# Shaping an antibody against a cellulose binding domain-containing protein

A loop tryptophan, flanked by an aspartate and a glycine, marks this site on a cellulose binding domain-containing protein from Micromonospora. The binder is an antibody Fv. All structures and effects on binding here are computed estimates, not measurements.

Target: MNVLAPGGHRGLGVLGPPRRSPSPPASTCALRFSKDTDWGNGYVATVEIVNTGASALDGWTLTWTWPTGWQQVSSGWSANWSQVGTEVRVTSTPDNRRLAAGGGSTSAGFVGTYSGPNVLPGAFRLNGTVCTTR

Starting Fv: VH: QVQLKESGPGLVQPSQTLSLTCTVSGFSVTDYEVNWVRQATGRGLEWMGGVLKHGVTFYNSALKSRLTITRDTSKSQVFLKMHSLQSEDTATYYCARDRKYDEDKTMVIDAWGQGTTVTVSS VL: DIQMTQSPASLSASLGETVTIECRASEDIKDRLAWYQQKPGKSPQLLIYNADTLETGVPSRFSGSGSGTQYSLKINSLQSEDVASYFCQHSYSMERTFGGGTKLELK

Folding the sequences together gives this model.
């Protein structure tokens, strides 16, 4: 059906003004990285992982790269934690592998150590997809 | 009002296990870190270990092999167990709370219990 | 771990005098230093944190200074209620070591 394009400028089956659509987030995940207790060369942090996508996840892997060579995950909980070089890998447990579509979430925590500047990672990936940060 | 109170035996035999309880009120152990610190008579303070608000424990490396700190968050209690006591373990034992973490401030103890004196003697 | 060396171990001073207590760390602690006061028969209480910041309610005659490995506590115009033992403590690592203490007495 041909609908006359309304113009906001003619009287006129007006088109509304050009939409200033905020793009919805392109990402299918969100991550909150929260630093906590810091004792000068180490700290505790929590990562909250949110599935913002349309499909449930069953099994997840969170990854990031430390910006510096002195940042280490010393230990962690509520996930399987590992680090090789600057690459951190966090994998789901049987208890938290399921993340419902549209907001399913889980949290994990770790003790980090550092001997130089303690810089936040530039990006977090969930199952290979870059998350928004919040 | 914030309070911490230590309880346990006053006299213990050498080689036995010390068990102390810290009962807190006015705050939650899931929001604050709690430490154990001891002081031998006429001597300095020794940080023994602590439990962070997330449940992670840390210990003085000299005591680690014989020291365990646990907590029961539903009872607002933190526990200290220390094995293989010797006479040099005679001290006043304090539990103490760290100030709630703020990125602009260091970790500091802002509340202390009154302490409980433990004598290790045969 | 980080060793904290405190000096002097004891000192006597008269009312109104200024006293200084020193604390040395075995490595740079990045100003993560606290001072505690322990009056006779009492639990310790926080005086100063972050090397130089007075805890609320602490008289302004107390001051802290220093950086790196060397820190000081100064008491201007000593009062009788300042009779106590004083301890420094770093908070740069999780193993938060205290200094050996300084016992302050009136002359």
């Amino acid at each position: 059906m041909n609908v006359l394009a309304p113009g906001g400028h003619r009287g006129l089956g007006v088109l509304g003004p050009p939409r200033r659509s905020p793009s919805p987030p392109a990402s299918t995940c969100a991550l909150r990285f929260s630093k906590d207790t810091d004792w000068g060369n180490g700290y505790v942090a929590t990562v909250e992982i949110v599935n913002t996508g349309a499909s449930a996840l069953d099994g997840w892997t969170l990854t990031w790269t430390w910006p510096t060579g002195w940042q280490q995950v010393s230990s962690g909980w509520s996930a399987n934690w590992s680090q090789v070089g600057t690459e951190v890998r966090v994998t789901s447990t049987p208890d938290n592998r399921r993340l419902a579509a549209g907001g399913g979430s889980t949290s994990a925590g770790f003790v980090g150590t550092y001997s130089g500047p303690n810089v936040l990672p530039g990006a977090f990936r969930l199952n290979g997809t870059v998350c928004t940060t919040r | 009002q914030v309070q911490l109170k230590e309880s346990g035996p006053g006299l213990v035999q050498p080689s036995q296990t010390l068990s102390l309880t810290c009962t807190v009120s006015g705050f939650s152990v899931t929001d604050y870190e709690v430490n154990w610190v001891r002081q031998a008579t006429g001597r300095g303070l020794e940080w023994m270990g602590g439990v962070l608000k997330h449940g992670v424990t840390f210990y003085n490396s000299a005591l680690k092999s014989r020291l365990t700190i646990t907590r029961d968050t539903s009872k607002s209690q933190v526990f200290l167990k220390m094995h293989s006591l010797q006479s040099e373990d005679t001290a006043t034992y304090y539990c103490a709370r760290d100030r709630k973490y703020d990125e602009d401030k260091t970790m500091v103890i802002d509340a202390w219990g009154q302490g409980t004196t433990v004598t290790v003697s045969s | 771990d980080i060793q904290m060396t405190q000096s002097p171990a004891s000192l006597s001073a008269s009312l109104g005098e200024t006293v200084t207590i020193e604390c040395r760390a075995s490595e740079d602690i990045k100003d993560r230093l606290a001072w505690y006061q322990q009056k006779p028969g009492k639990s310790p209480q926080l005086l100063i944190y972050n090397a130089d910041t007075l805890e609320t309610g602490v008289p302004s005659r107390f001051s802290g200074s220093g950086s790196g490995t060397q820190y000081s506590l100064k008491i201007n115009s000593l009062q009788s209620e300042d009779v106590a033992s004083y301890f420094c403590q770093h908070s740069y690592s999780m193993e938060r070591t205290f200094g050996g203490g300084t016992k302050l007495e009136l002359k």

Numbering is sequential along each chain. Antibody residues are marked VH or VL, and unmarked residues belong to the target. The site comprises loop residues D38, W39, G40 and N41 and strand residues K35, D36, T37, V44, T46, W77 and V111. Each design is compared with its parent, the best so far.

## 1. VL R32L, Y92V and S93N

These substitutions are predicted to reduce affinity greatly. In the parent, VL R32 forms a salt bridge with D38, while the backbones of VL Y92 and S93 hydrogen-bond to G40 and W39. Leucine cannot pair with a charge, but the variant has no reliable pose, so the cause is uncertain.

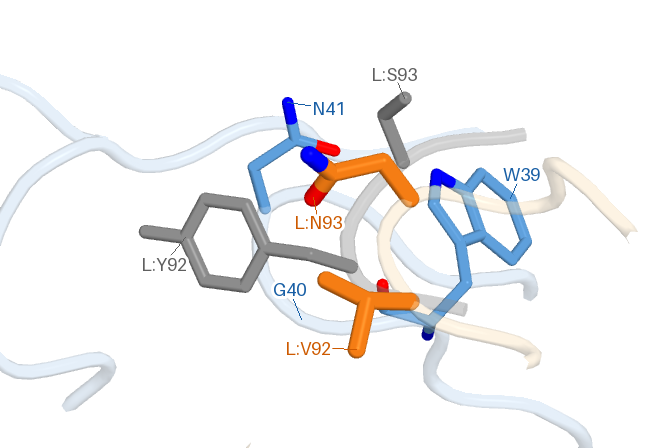
VL S93N and Y92V near W39, G40 and N41, with old side chains gray, new ones orange and target residues blue. In every panel, a dashed line is a polar contact in that particular model; only those that persist from model to model count as bonds in the text.

## 2. VH L52D with VL S91N and Y92F

Predicted affinity declines steeply. VH L52, in CDR-H2, normally rests against V44, and VL S91 grazes W39. A carboxylate should suit a valine neighbor poorly, though the model cannot place this variant confidently and no substitution can be singled out.

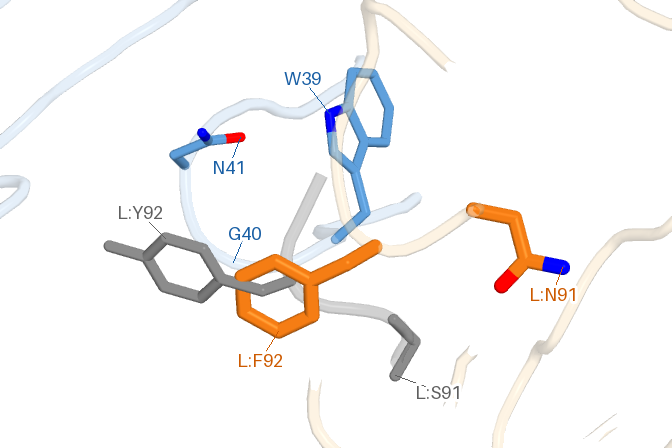
VL Y92F and S91N beside W39, G40 and N41.

## 3. VH H54Y

This mutant should bind about as avidly as the parent. The CDR-H2 histidine lies against D36, V44 and W77. Tyrosine keeps the latter two, reaches T46 and hydrogen-bonds to D36, yet brings no clear gain. The starting design remains the parent.

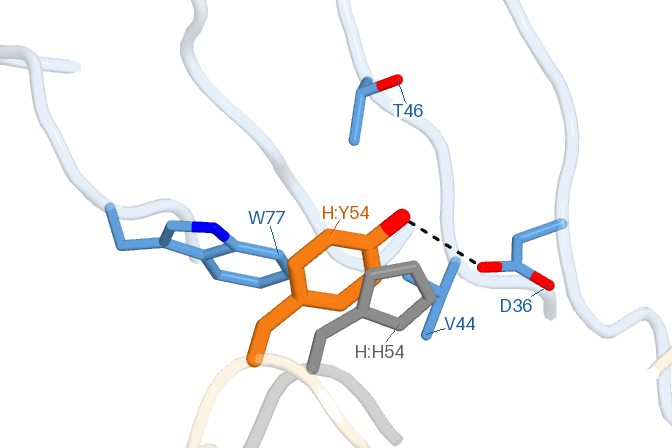
VH H54Y among D36, V44, T46 and W77.

## 4. VL S91F

The antibody bearing VL S91F is expected to hold the target less well. The small CDR-L3 serine only brushes W39. A phenyl ring may crowd the loop, but no dependable pose is available to show this.

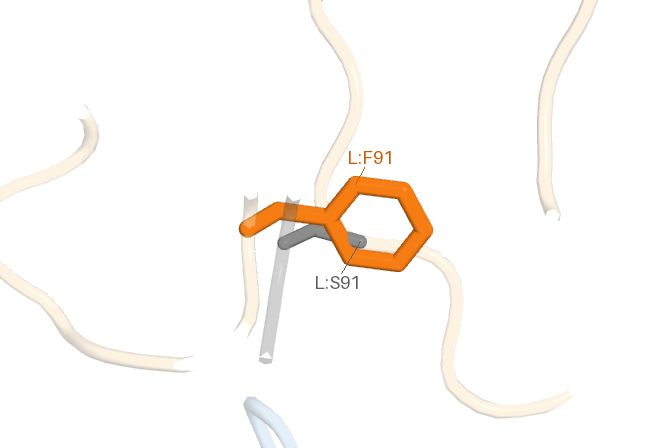
VL S91F, with no target residue near enough to draw.

## 5. VL Y92S

This design is a comparable binder by prediction. Tyrosine packs against G40 and makes a backbone hydrogen bond to it, whereas serine merely skims W39, G40 and N41. The ring appears dispensable here.

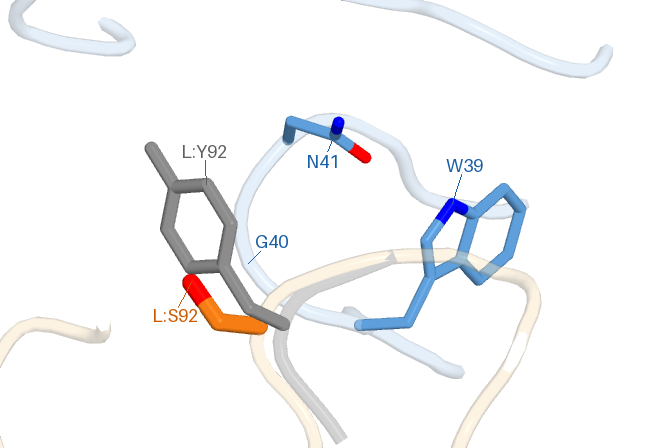
VL Y92S next to W39, G40 and N41.

## 6. VH E33M

Modelled target engagement is essentially unchanged. The CDR-H1 glutamate hydrogen-bonds to T37, while methionine finds no lasting contact, and VH Y101 now touches K35. The lost bond is apparently inessential or compensated.

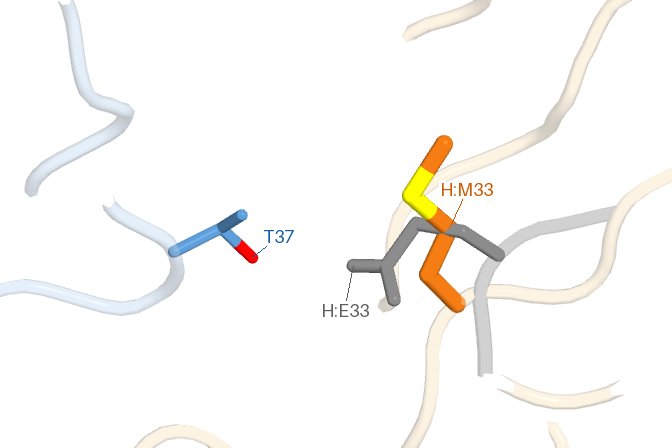
VH E33M alongside T37.

## 7. VH V56A with VL Y92K and S93G

The combination is computed to lower affinity sharply. Alanine shortens the side chain that meets W77, and the VL substitutions alter the segment paired with the backbone of W39 and G40. Without a trustworthy pose, these effects cannot be separated. The parent is still the starting design.

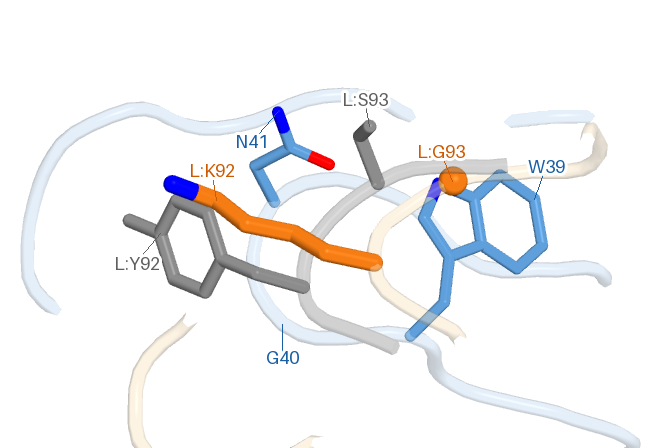
VL Y92K and S93G near W39, G40 and N41.

## 8. VH K105N with VL Y92N

Predicted affinity improves greatly, and this design becomes the parent. VH K105, in CDR-H3, has no stable target contact. Asparagine hydrogen-bonds to the backbone of K35, lies against D36 and T37, and pairs its own backbone with that of D38. Nearby, VH K100 gains a hydrogen bond to T37, and VH D104 a backbone hydrogen bond to K35. VL N92 only grazes W39 and G40.

A short, neutral amide plausibly fits this stretch of backbone better than a long cation, although the gain belongs to the pair of substitutions.

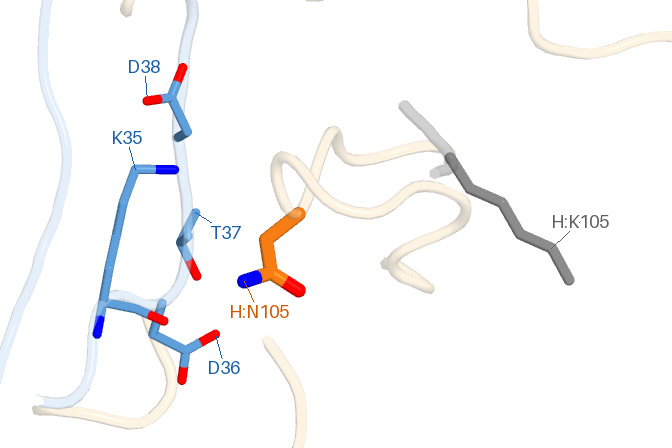
VH K105N with K35, D36, T37 and D38, the old binder superimposed on the new pose.

## 9. VH K53V, K100H and M107L

This mutant should bind far less avidly. Both lysines form salt bridges with D36 in the parent. VH V53 loses steady contact, and VH H100 offers only hydrogen bonds, to T37 and the D36 backbone. VH L107 meets T37 as methionine does. Lost charge pairing is a likely cause, though it is not isolated here.

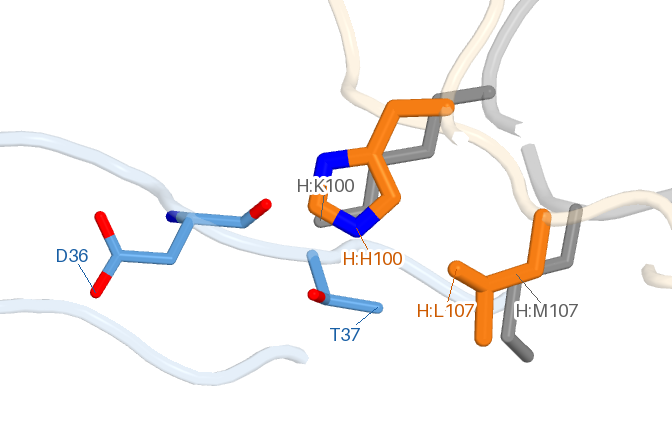
VH K100H and M107L beside D36 and T37.

## 10. VL N92Y

With tyrosine restored, the antibody is expected to grip less well. The ring packs against G40 again, while VH D104 trades its backbone hydrogen bond to K35 for a salt bridge. The contacts do not readily explain the decline, but the result suggests that VL N92 contributes to the gain in design 8. Asparagine stays.

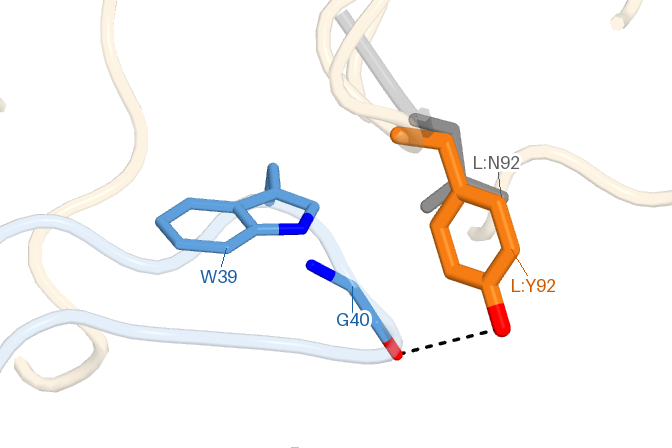
VL N92Y facing W39 and G40.

## 11. VH H54Y

This design is a stronger predicted binder and becomes the parent. Tyrosine keeps histidine's packing against D36, V44 and W77, adds T46 and hydrogen-bonds to D36. VH N105 gains a bond to the D36 backbone, while VL M94 loosens from W39. The same substitution is neutral in design 3, so its value may depend on the rearranged CDR-H3 contacts around D36.

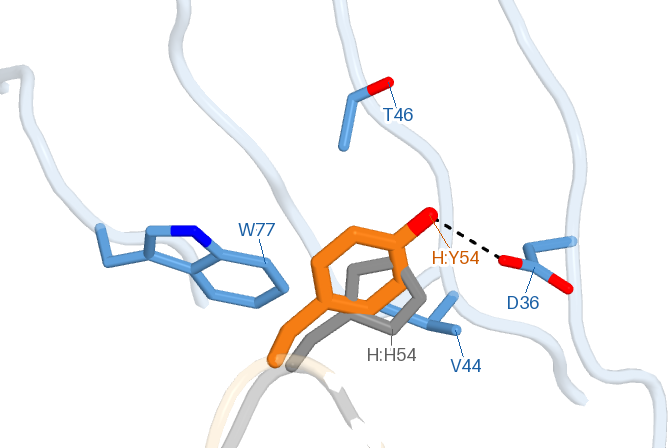
VH H54Y against D36, V44, T46 and W77.

## 12. VH K53N

Modelled engagement is greatly reduced. The salt bridge to D36 becomes a neutral hydrogen bond, and added packing by VH L52 on T37, VH V56 on V111 and VL M94 on W39 does not compensate. This single substitution, consistent with design 9, implies that the positive charge matters. Lysine is retained.

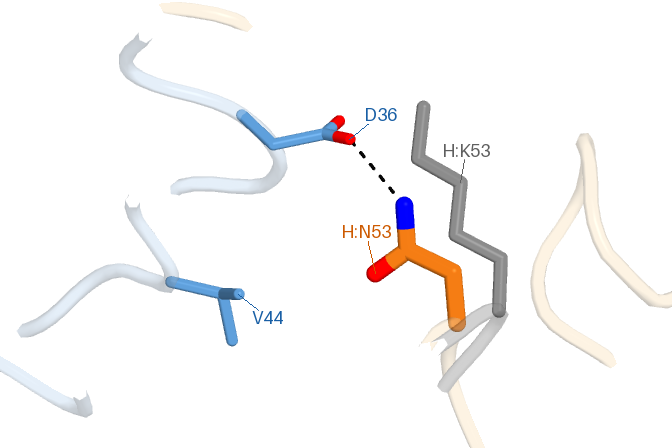
VH K53N near D36 and V44.

## 13. VH Y54L with VL M94V

The pair is predicted to reduce affinity and is not kept. Leucine still meets V44 and T46 but loses W77 and D36, including the hydrogen bond. Valine sits more closely against W39 than methionine does. Losing the ring and its hydroxyl is a plausible cause, though valine may share responsibility.

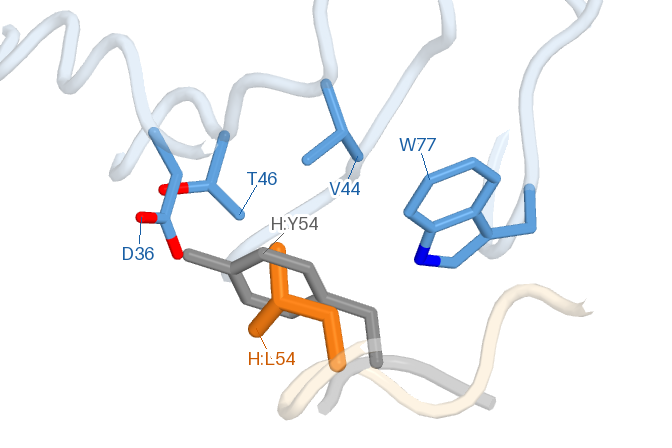
VH Y54L with D36, V44, T46 and W77.

## 14. VH M107P with VL N92Y and S93G

Computed affinity improves, and all three substitutions are kept. Proline preserves the contact with T37, tyrosine packs against G40, and glycine maintains the backbone hydrogen bond to W39. VL R32 gains contact with W39 and a bond to the D38 backbone, and VH K53 packs against D36. VH N105 gives up T37 and its bond to the D36 backbone.

Proline may stiffen CDR-H3 while glycine lets CDR-L3 adjust, but neither is tested alone. Since VL N92Y by itself is unfavorable in design 10, context evidently matters.

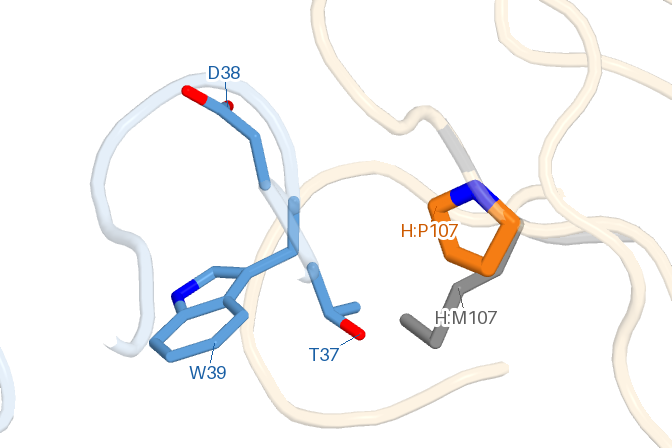
VH M107P beside T37, D38 and W39.

## What the target asks of a binder

Design 14 is the best overall, with a confidently modelled interface and much stronger predicted binding than the start. It carries VH H54Y, K105N and M107P, and VL S93G.

Final Fv: VH: QVQLKESGPGLVQPSQTLSLTCTVSGFSVTDYEVNWVRQATGRGLEWMGGVLKYGVTFYNSALKSRLTITRDTSKSQVFLKMHSLQSEDTATYYCARDRKYDEDNTPVIDAWGQGTTVTVSS VL: DIQMTQSPASLSASLGETVTIECRASEDIKDRLAWYQQKPGKSPQLLIYNADTLETGVPSRFSGSGSGTQYSLKINSLQSEDVASYFCQHSYGMERTFGGGTKLELK

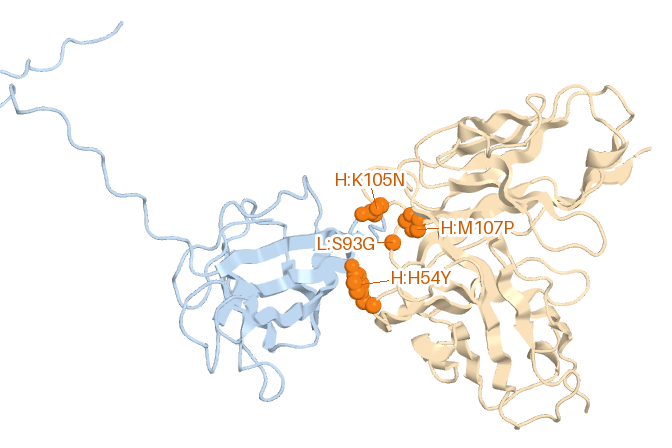
The final complex, with the target pale blue, the binder pale orange and side chains that differ from the start as orange spheres.

The predictions favor positive charge at D36, supplied by VH K53 and K100, with the clearest evidence for VH K53. They favor tyrosine at VH 54, bridging D36 and the V44, T46 and W77 patch, alongside nonpolar VH L52 and V56. The best designs also place a small amide at VH 105 against the backbone from K35 to D38.

At the target loop, the favored arrangement keeps VL R32 paired with D38, the VL 93 backbone bonded to W39, and VH F58 and VL M94 against that tryptophan. VH 33 tolerates methionine, and the preference at VL 92 depends on context. The predictions argue against neutralizing VH 53, placing a bulky ring at VL 91, or assuming that a substitution behaves alike in every parent.